Scientist: The target is a STAS domain-containing protein.

Target sequence: MAHGLQIHLHLDRGVPVLELTGDLDLTTADELRVHGRELVDAALDRTRSDAAGVSEPPAVVVLDASGVTFVDSSGLGAVVSILKRALAHRAGFSIAGSGPQLRARLAQTGLDRVVALHASTGEAVVAAIGPAADPNRRIPEGGHRAGRGDGAG

Starting minibinder sequence: SNKRIDIDELIDFVKENSDLDDDSLEEIKEILEYLQEATPLSAEDASDLFNQLVVVLGEYPDIGEILEEFFKKNGYIN

This is the structural model for those sequences.
């Protein structure tokens, strides 16, 4: 049986979101790795575009796992590869809509304490944008820093 | 209890015990800094950090064995 994975990279209010539908397994892991690199790179490119002397929040990316129906160790490895790239570039990494299989695997590896988990992409994106910042904090020359994985600051 | 790992010491240990290049060592350093910052001060112990690092860094050759030796040598795990 062919195990399918549909992958769609898009921006939600400026936050890169990689939407997944299907199985995360040996047959789909390499495709996820490729698109995962694109996901993180999109966040890094956006941050560079916004960084012309203005306070910038840390980049955050979202993996929308609400459509994921199966996860094995190979699939988890691909998710970890996305996390690894995000960490190496100090980008936050959130997972939205994780089902019981993915949550269980994250818990078994301790990564559930590292990755921000949200019930929905909407919640993950809101967290990634950060608190409703005072508009004056976006004035050029102003510095603003935020935590990783749970909001921009 | 505060079980923060000395990041520079760990990176030096990995450098001494591997053939990883400077770019890989910098990647590992950034990952370690992030993982240690993400851990709540009141809840973390070194076992959780060790397990996370082994998983996240698993593609680097022999990294699990190198990390285990460092953590045991310094009393962070048994």
């Amino acid at each position: 049986m062919a195990h399918g994975l549909q992958i769609h990279l898009h921006l939600d209010r400026g936050v890169p979101v990689l939407e997944l539908t299907g199985d995360l397994d040996l047959t789909t892991a390499d495709e996820l790795r490729v698109h995962g690199r694109e996901l993180v790179d999109a966040a890094l490119d956006r941050t560079r575009s916004d960084a012309a002397g203005v306070s910038e929040p840390p980049a955050v990316v979202v993996l929308d796992a609400s459509g994921v129906t199966f996860v094995d160790s190979s699939g988890l490895g691909a998710v970890v590869s996305i996390l690894k790239r995000a960490l190496a570039h100090r980008a936050g990494f959130s997972i939205a809509g994780s089902g019981p299989q993915l949550r269980a695997r994250l818990a078994q590896t301790g990564l559930d304490r590292v990755v921000a988990l949200h019930a929905s992409t909407g919640e993950a994106v809101v967290a990634a944008i950060g608190p409703a910042a005072d508009p004056n904090r976006r004035i050029p020359e102003g510095g603003h820093r935020a935590g990783r994985g749970d909001g921009a600051g | 209890s505060n079980k923060r790992i000395d990041i520079d010491e760990l990176i030096d240990f990995v450098k001494e015990n591997s053939d990883l290049d400077d770019d890989s060592l910098e990647e590992i350093k950034e990952i370690l800094e992030y993982l240690q910052e993400a851990t709540p001060l009141s809840a973390e112990d070194a076992s959780d950090l060790f397990n996370q690092l082994v998983v996240v860094l698993g593609e680097y050759p022999d990294i699990g064995e190198i990390l285990e030796e460092f953590f045991k040598k310094n009393g962070y795990i048994n």

Every structure and binding outcome here is computed rather than measured.

Are the binder substitutions E to K at position 44 and Q to M at position 52 likely to harm binding?

Colleague: No, they are predicted to be about neutral, so the parent sequence stays. Neither residue at 44 makes steady contact. M52 still meets target G110 and L111, but loses glutamine's hydrogen bond to the G110 backbone and its contact with V114.

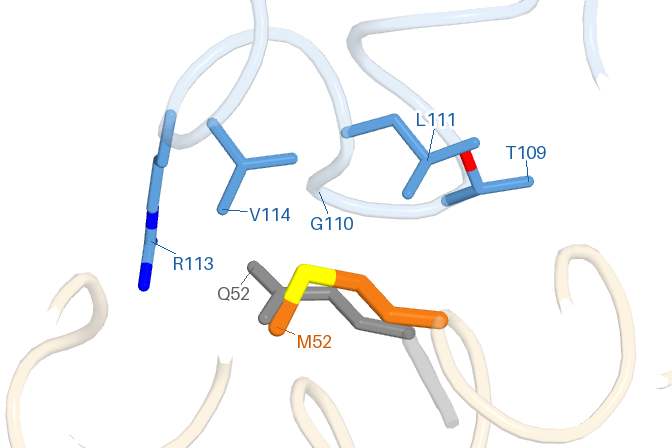
Q to M at position 52 is shown near target G110, L111 and V114, with the old side chain gray, the new orange and target residues blue. In every panel, a dashed line is a polar contact in that particular model; the text follows the consensus of the predictions, so the two can differ.

Scientist: Do E to Q at position 37, Q to D at 52 and Y to K at 60 favour binding or disfavour it?

Colleague: They strongly disfavour predicted binding, and no reliable pose emerges. Only Q52 had substantial contacts, with target G110, L111 and V114. A charge may suit that nonpolar patch poorly, though its effect isn't isolated.

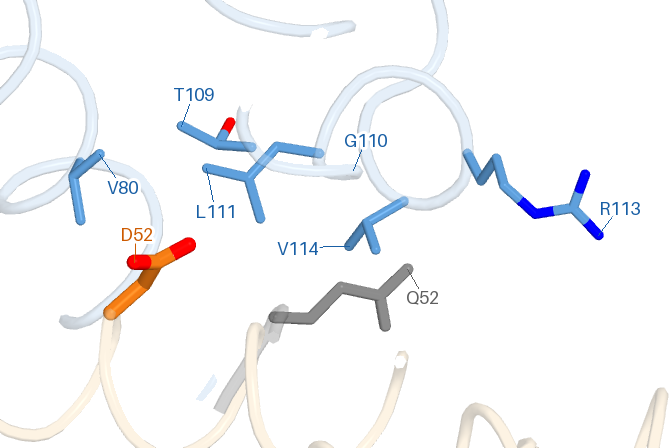
Q to D at position 52 is overlaid on the parent pose near target G110, L111 and V114.

Scientist: How does E to K at position 30 with A to F at 38 fare?

Colleague: It fares far better in the prediction and becomes the parent sequence. K30 keeps the contact with target A88, while binder positions 30 and 33 lose their salt bridges to target R90. F38 has no steady partner, so the contacts don't explain the gain.

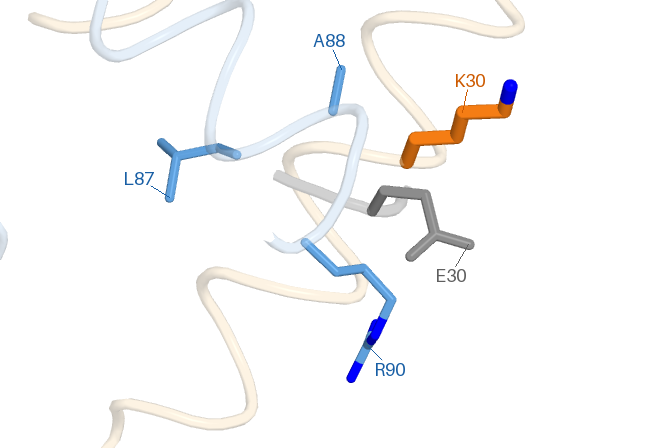
E to K at position 30 is shown near target L87, A88 and R90.

Scientist: Verdict on Y to W at position 34, F to I at 38 and E to Y at 59?

Colleague: Predicted to be very detrimental. W34 adds target P58, P135 and a hydrogen bond to the A91 backbone, and I38 reaches target N136. However, loop position 59 loses salt bridges to target R33 and K84, which may outweigh those additions.

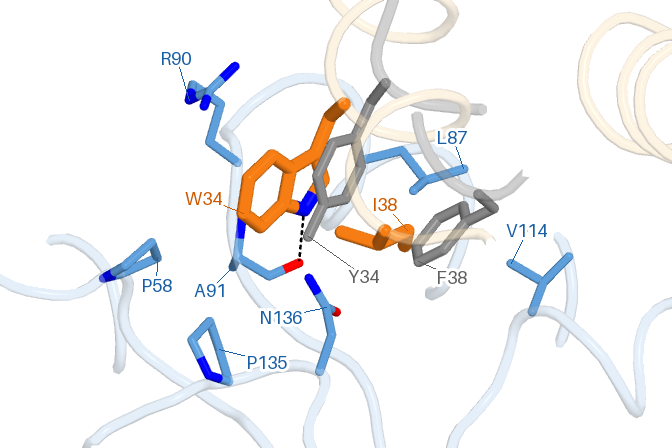
Y to W at position 34 and F to I at 38 appear with target L87, R90, A91 and N136.

Scientist: Summarise the consequence of T to F at position 39 and Q to I at 52.

Colleague: Enhanced predicted binding, and both carry forward. In the loop, F39 rests against target R113 and V114, where threonine had no steady contact. I52 retains target V114, and binder D45 gains a salt bridge to target R113. More nonpolar coverage plausibly helps.

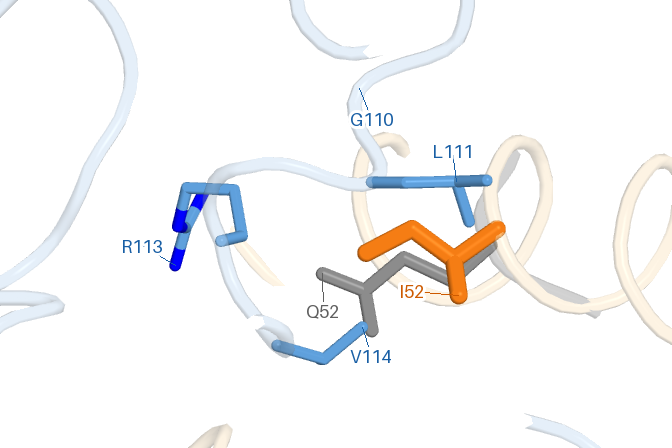
Q to I at position 52 appears near target L111 and V114, with the old binder overlaid on the new pose.

Scientist: Are K to G at position 30 and F to M at 39 likely to be harmful?

Colleague: Yes, they are predicted to be very harmful. Glycine only grazes target A88, where lysine packed, and may destabilise helix 2. M39 keeps target R113 but loses V114. Either substitution could be responsible.

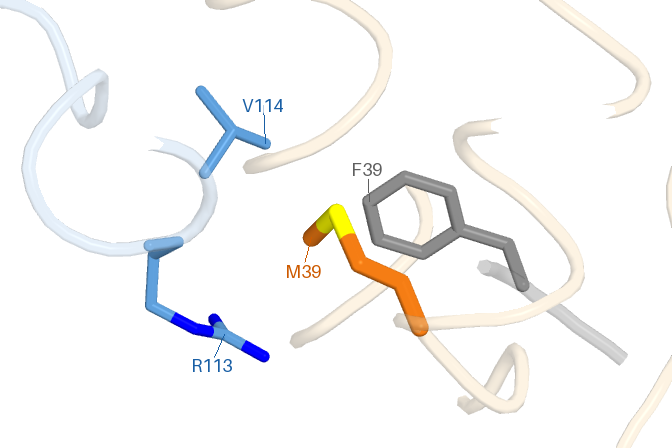
F to M at position 39 is shown with target R113 and V114.

Scientist: Do L to F at position 35 and Y to N at 60 favour binding or disfavour it?

Colleague: They heavily disfavour modelled binding, leaving the binder's placement uncertain. L35 sat against target L87 and V114, where a ring may not fit. Y60 only brushed target K84, but its replacement could matter too.

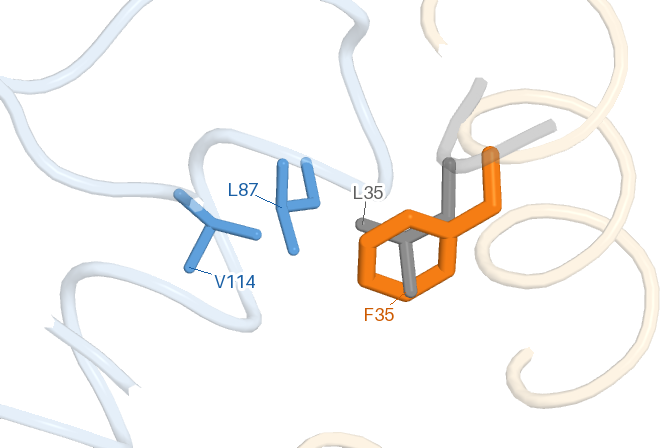
L to F at position 35 is shown with target L87 and V114.

Scientist: How does E to F at position 27 with Y to Q at 60 fare?

Colleague: Far worse, the prediction says, with no dependable pose. Phenylalanine cannot reproduce the salt bridge from E27 to target K84. That may be costly, although this round also removes binder Y60.

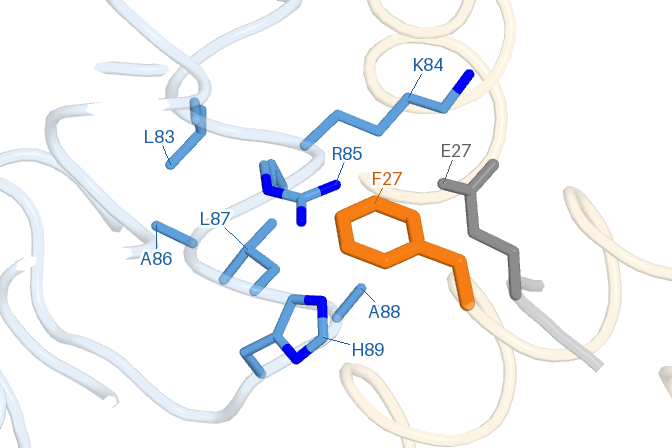
E to F at position 27 is overlaid on the parent pose near target K84 and A88.

Scientist: Verdict on I to V at position 31, V to I at 55 and E to D at 59?

Colleague: Beneficial as modelled, giving a new parent sequence. V31 keeps target L87 and A88. On helix 3, the larger I55 adds target V80 to T109 and L111. Position 59 switches its salt bridge from target R33 to K84, and binder F38 gains a backbone hydrogen bond with target R113. Together, these conservative substitutions may refine the fit.

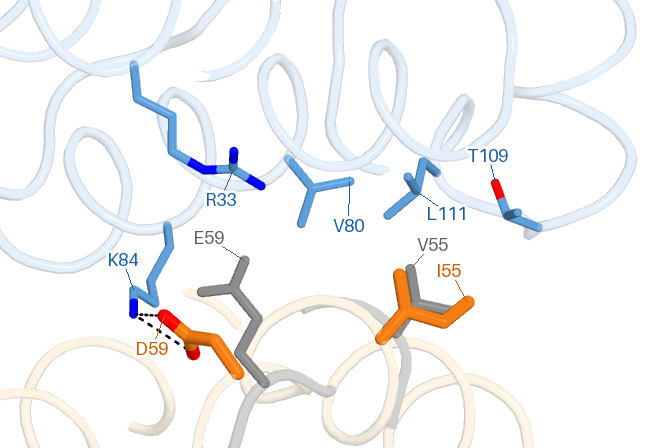
V to I at position 55 and E to D at 59 appear with target R33, V80, K84, T109 and L111.

Scientist: Summarise the consequence of E to P at position 33 and D to L at 48.

Colleague: Greatly reduced predicted binding, without a credible pose. E33 only skimmed target R90, but proline may disrupt helix 2. Leucine also removes the charge that paired D48 with target R113.

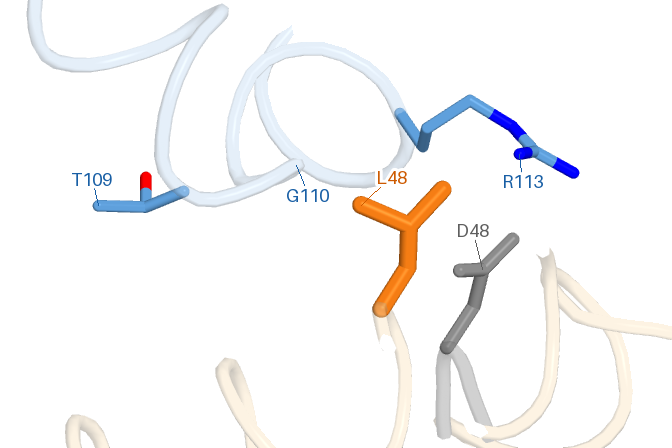
D to L at position 48 is shown near target T109, G110 and R113.

Scientist: Are K to M at position 30 and D to L at 59 likely to be harmful?

Colleague: Yes, severe harm is predicted, and the pose is unresolved. K30 lay against target A88, and D59 paired with target K84. Losing that salt bridge is a plausible cause, though not an isolated one.

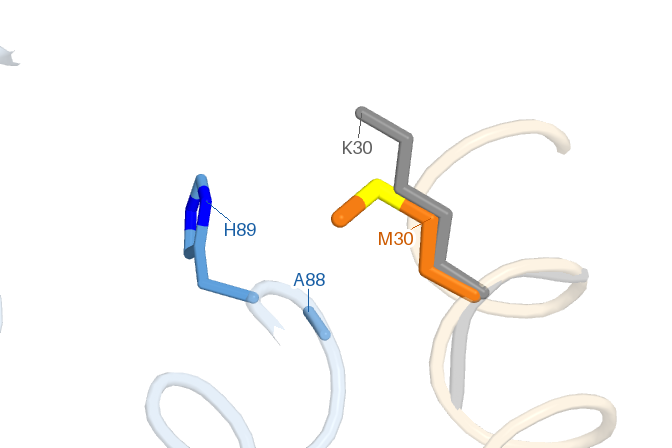
K to M at position 30 is overlaid on the parent pose near target A88 and H89.

Scientist: Do K to L at position 30, Y to A at 34 and P to G at 40 favour binding or disfavour it?

Colleague: Neither, it seems from the prediction, so the parent sequence stays. L30 keeps target A88, A34 keeps target L87 without R90, and position 40 remains unengaged. Elsewhere, the binder gains contacts with target L87 and L111 and loses some with R113 and V114, perhaps balancing out.

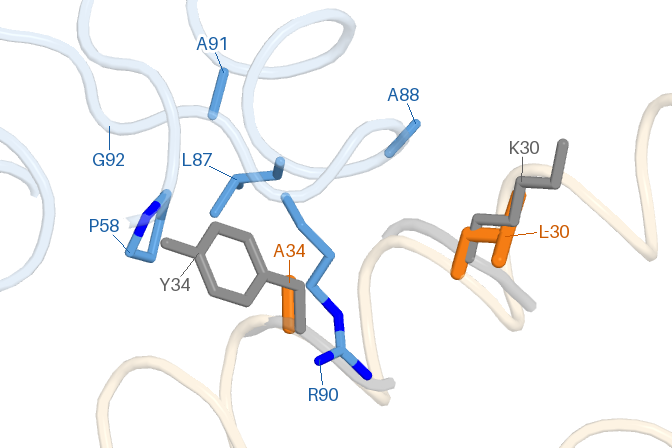
Y to A at position 34 and K to L at 30 appear with target L87, A88 and R90.

Scientist: How does E to L at position 37 with F to V at 38 fare?

Colleague: It fares worse in the prediction. Position 37 loses its salt bridge to target R90, while 38 loses packing against target V114 and the backbone hydrogen bond with R113. Both losses could loosen this end of helix 2.

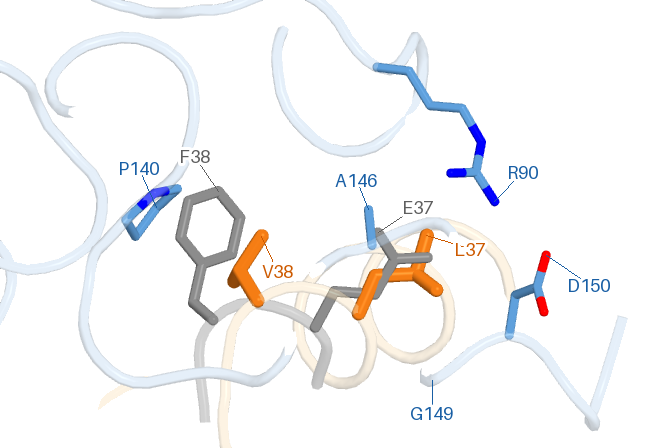
F to V at position 38 and E to L at 37 appear near target R90 and P140, with the old binder overlaid on the new pose.

Scientist: Verdict on V to F at position 31 and E to Q at 37?

Colleague: Strongly detrimental, as computed. F31 keeps target L87 but loses A88, and Q37 gives up the salt bridge to target R90. The binder shifts, perhaps to accommodate the ring, trading other contacts for new ones with target L83, K84 and V114.

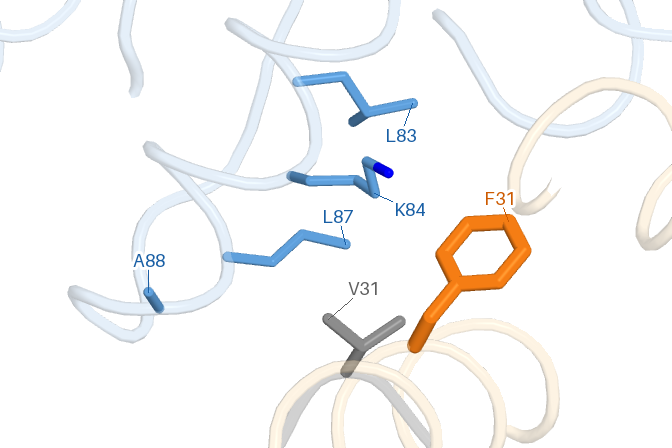
V to F at position 31 is shown near target K84, L87 and A88.

Scientist: Summarise the consequence of K to L at position 30, Y to A at 34 and A to M at 46.

Colleague: Essentially unaltered predicted binding, so none carries forward. L30 and A34 again meet target A88 and L87 respectively, and position 46 has no steady partner before or after. The ring at 34 appears dispensable, at least alongside L30.

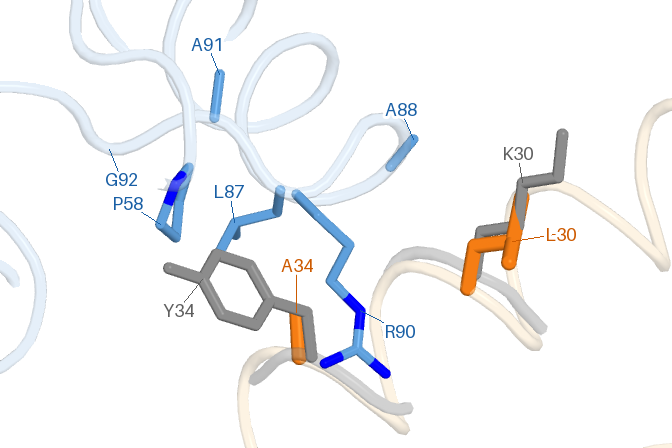
Y to A at position 34 and K to L at 30 are shown near target L87, A88 and R90.

Scientist: Are Y to W at position 34 and V to S at 56 predicted to be an improvement?

Colleague: No, a large step backward, with no trustworthy pose. V56 touched target K84 and L87, where small, polar serine probably packs poorly. Tryptophan might also fit badly in tyrosine's place beside target L87 and R90.

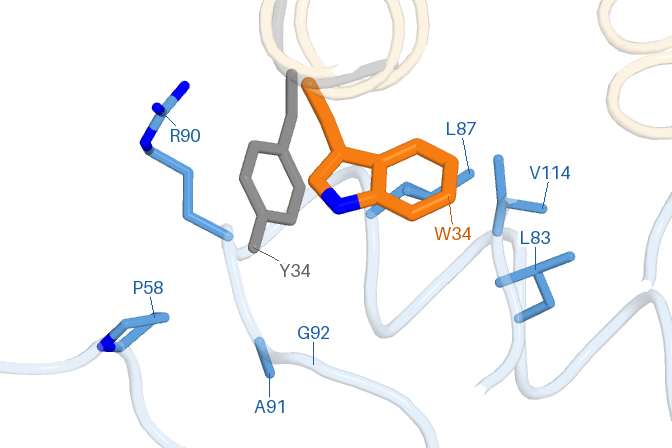
Y to W at position 34 is overlaid on the parent pose near target L87 and R90.

Scientist: Are V to I at position 31 and I to K at 55 likely to be harmful?

Colleague: Yes, they are modelled as very harmful, and the binder docks differently. Position 31 leaves target L87 and A88, while 55 leaves target V80, T109 and L111 for V114. Earlier parents carried I31, so the cost of burying lysine is a reasonable but unproven explanation.

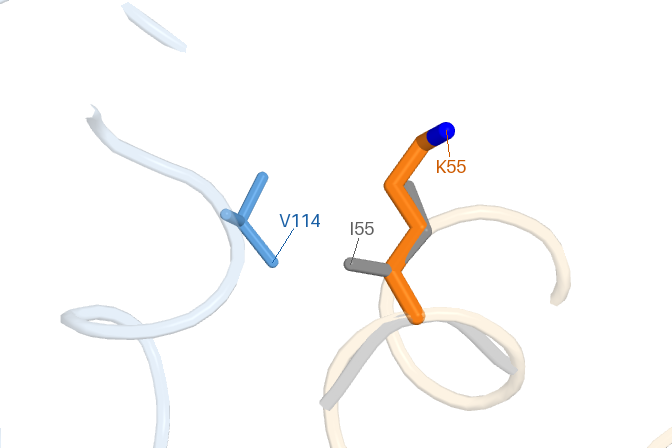
I to K at position 55 appears near target V114, with the old binder overlaid on the new pose.

Scientist: Do V to A at position 31 and F to H at 39 favour binding or disfavour it?

Colleague: They sharply disfavour predicted binding, and no convincing complex forms. Alanine may be too small to cover target L87 and A88, and histidine too polar to replace phenylalanine against target R113 and V114.

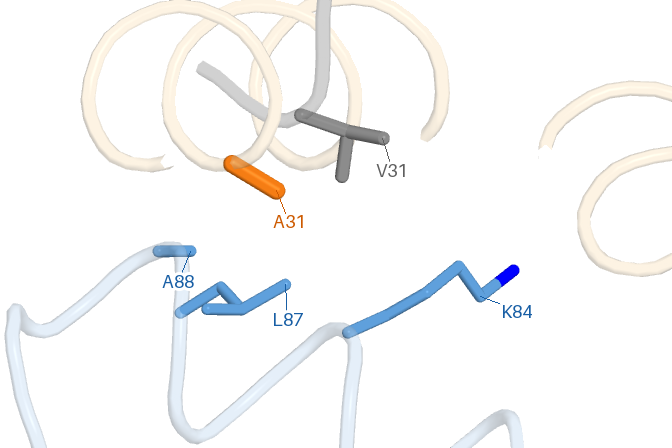
V to A at position 31 is shown near target K84, L87 and A88.

Scientist: Which design is best overall?

Colleague: The one from round nine, carrying K30, V31, F38, F39, I52, I55 and D59. It is predicted to bind far better than the start, with a confidently modelled interface.

Final sequence: SNKRIDIDELIDFVKENSDLDDDSLEEIKKVLEYLQEFFPLSAEDASDLFNILVIVLGDYPDIGEILEEFFKKNGYIN

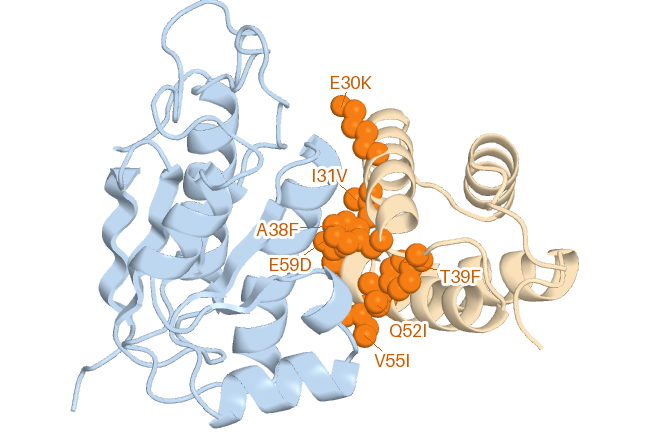
The final complex shows the target in pale blue and the binder in pale orange, with side chains that differ from the start as orange spheres.

Scientist: What does this target want from a binder?

Colleague: The predictions favour a nonpolar centre. Binder V31, L35 and V56 gather around target L87, I55 covers target V80, T109 and L111, and I52 meets target G110. Aromatic F38 and F39 lie against target V114.

Around that centre, they favour acids facing the target's positive charges: binder E27 and D59 for K84, E37 for R90, and D45 and D48 for R113. Binder position 30 accepts lysine, or leucine alongside alanine at 34.

The cautions all come from combined substitutions, so individual causes remain uncertain. The predictions favour keeping those acids and avoiding charges at 52 or 55, serine at 56, rings at 31 or 35, alanine at 31, tryptophan at 34, and glycine or proline within helix 2.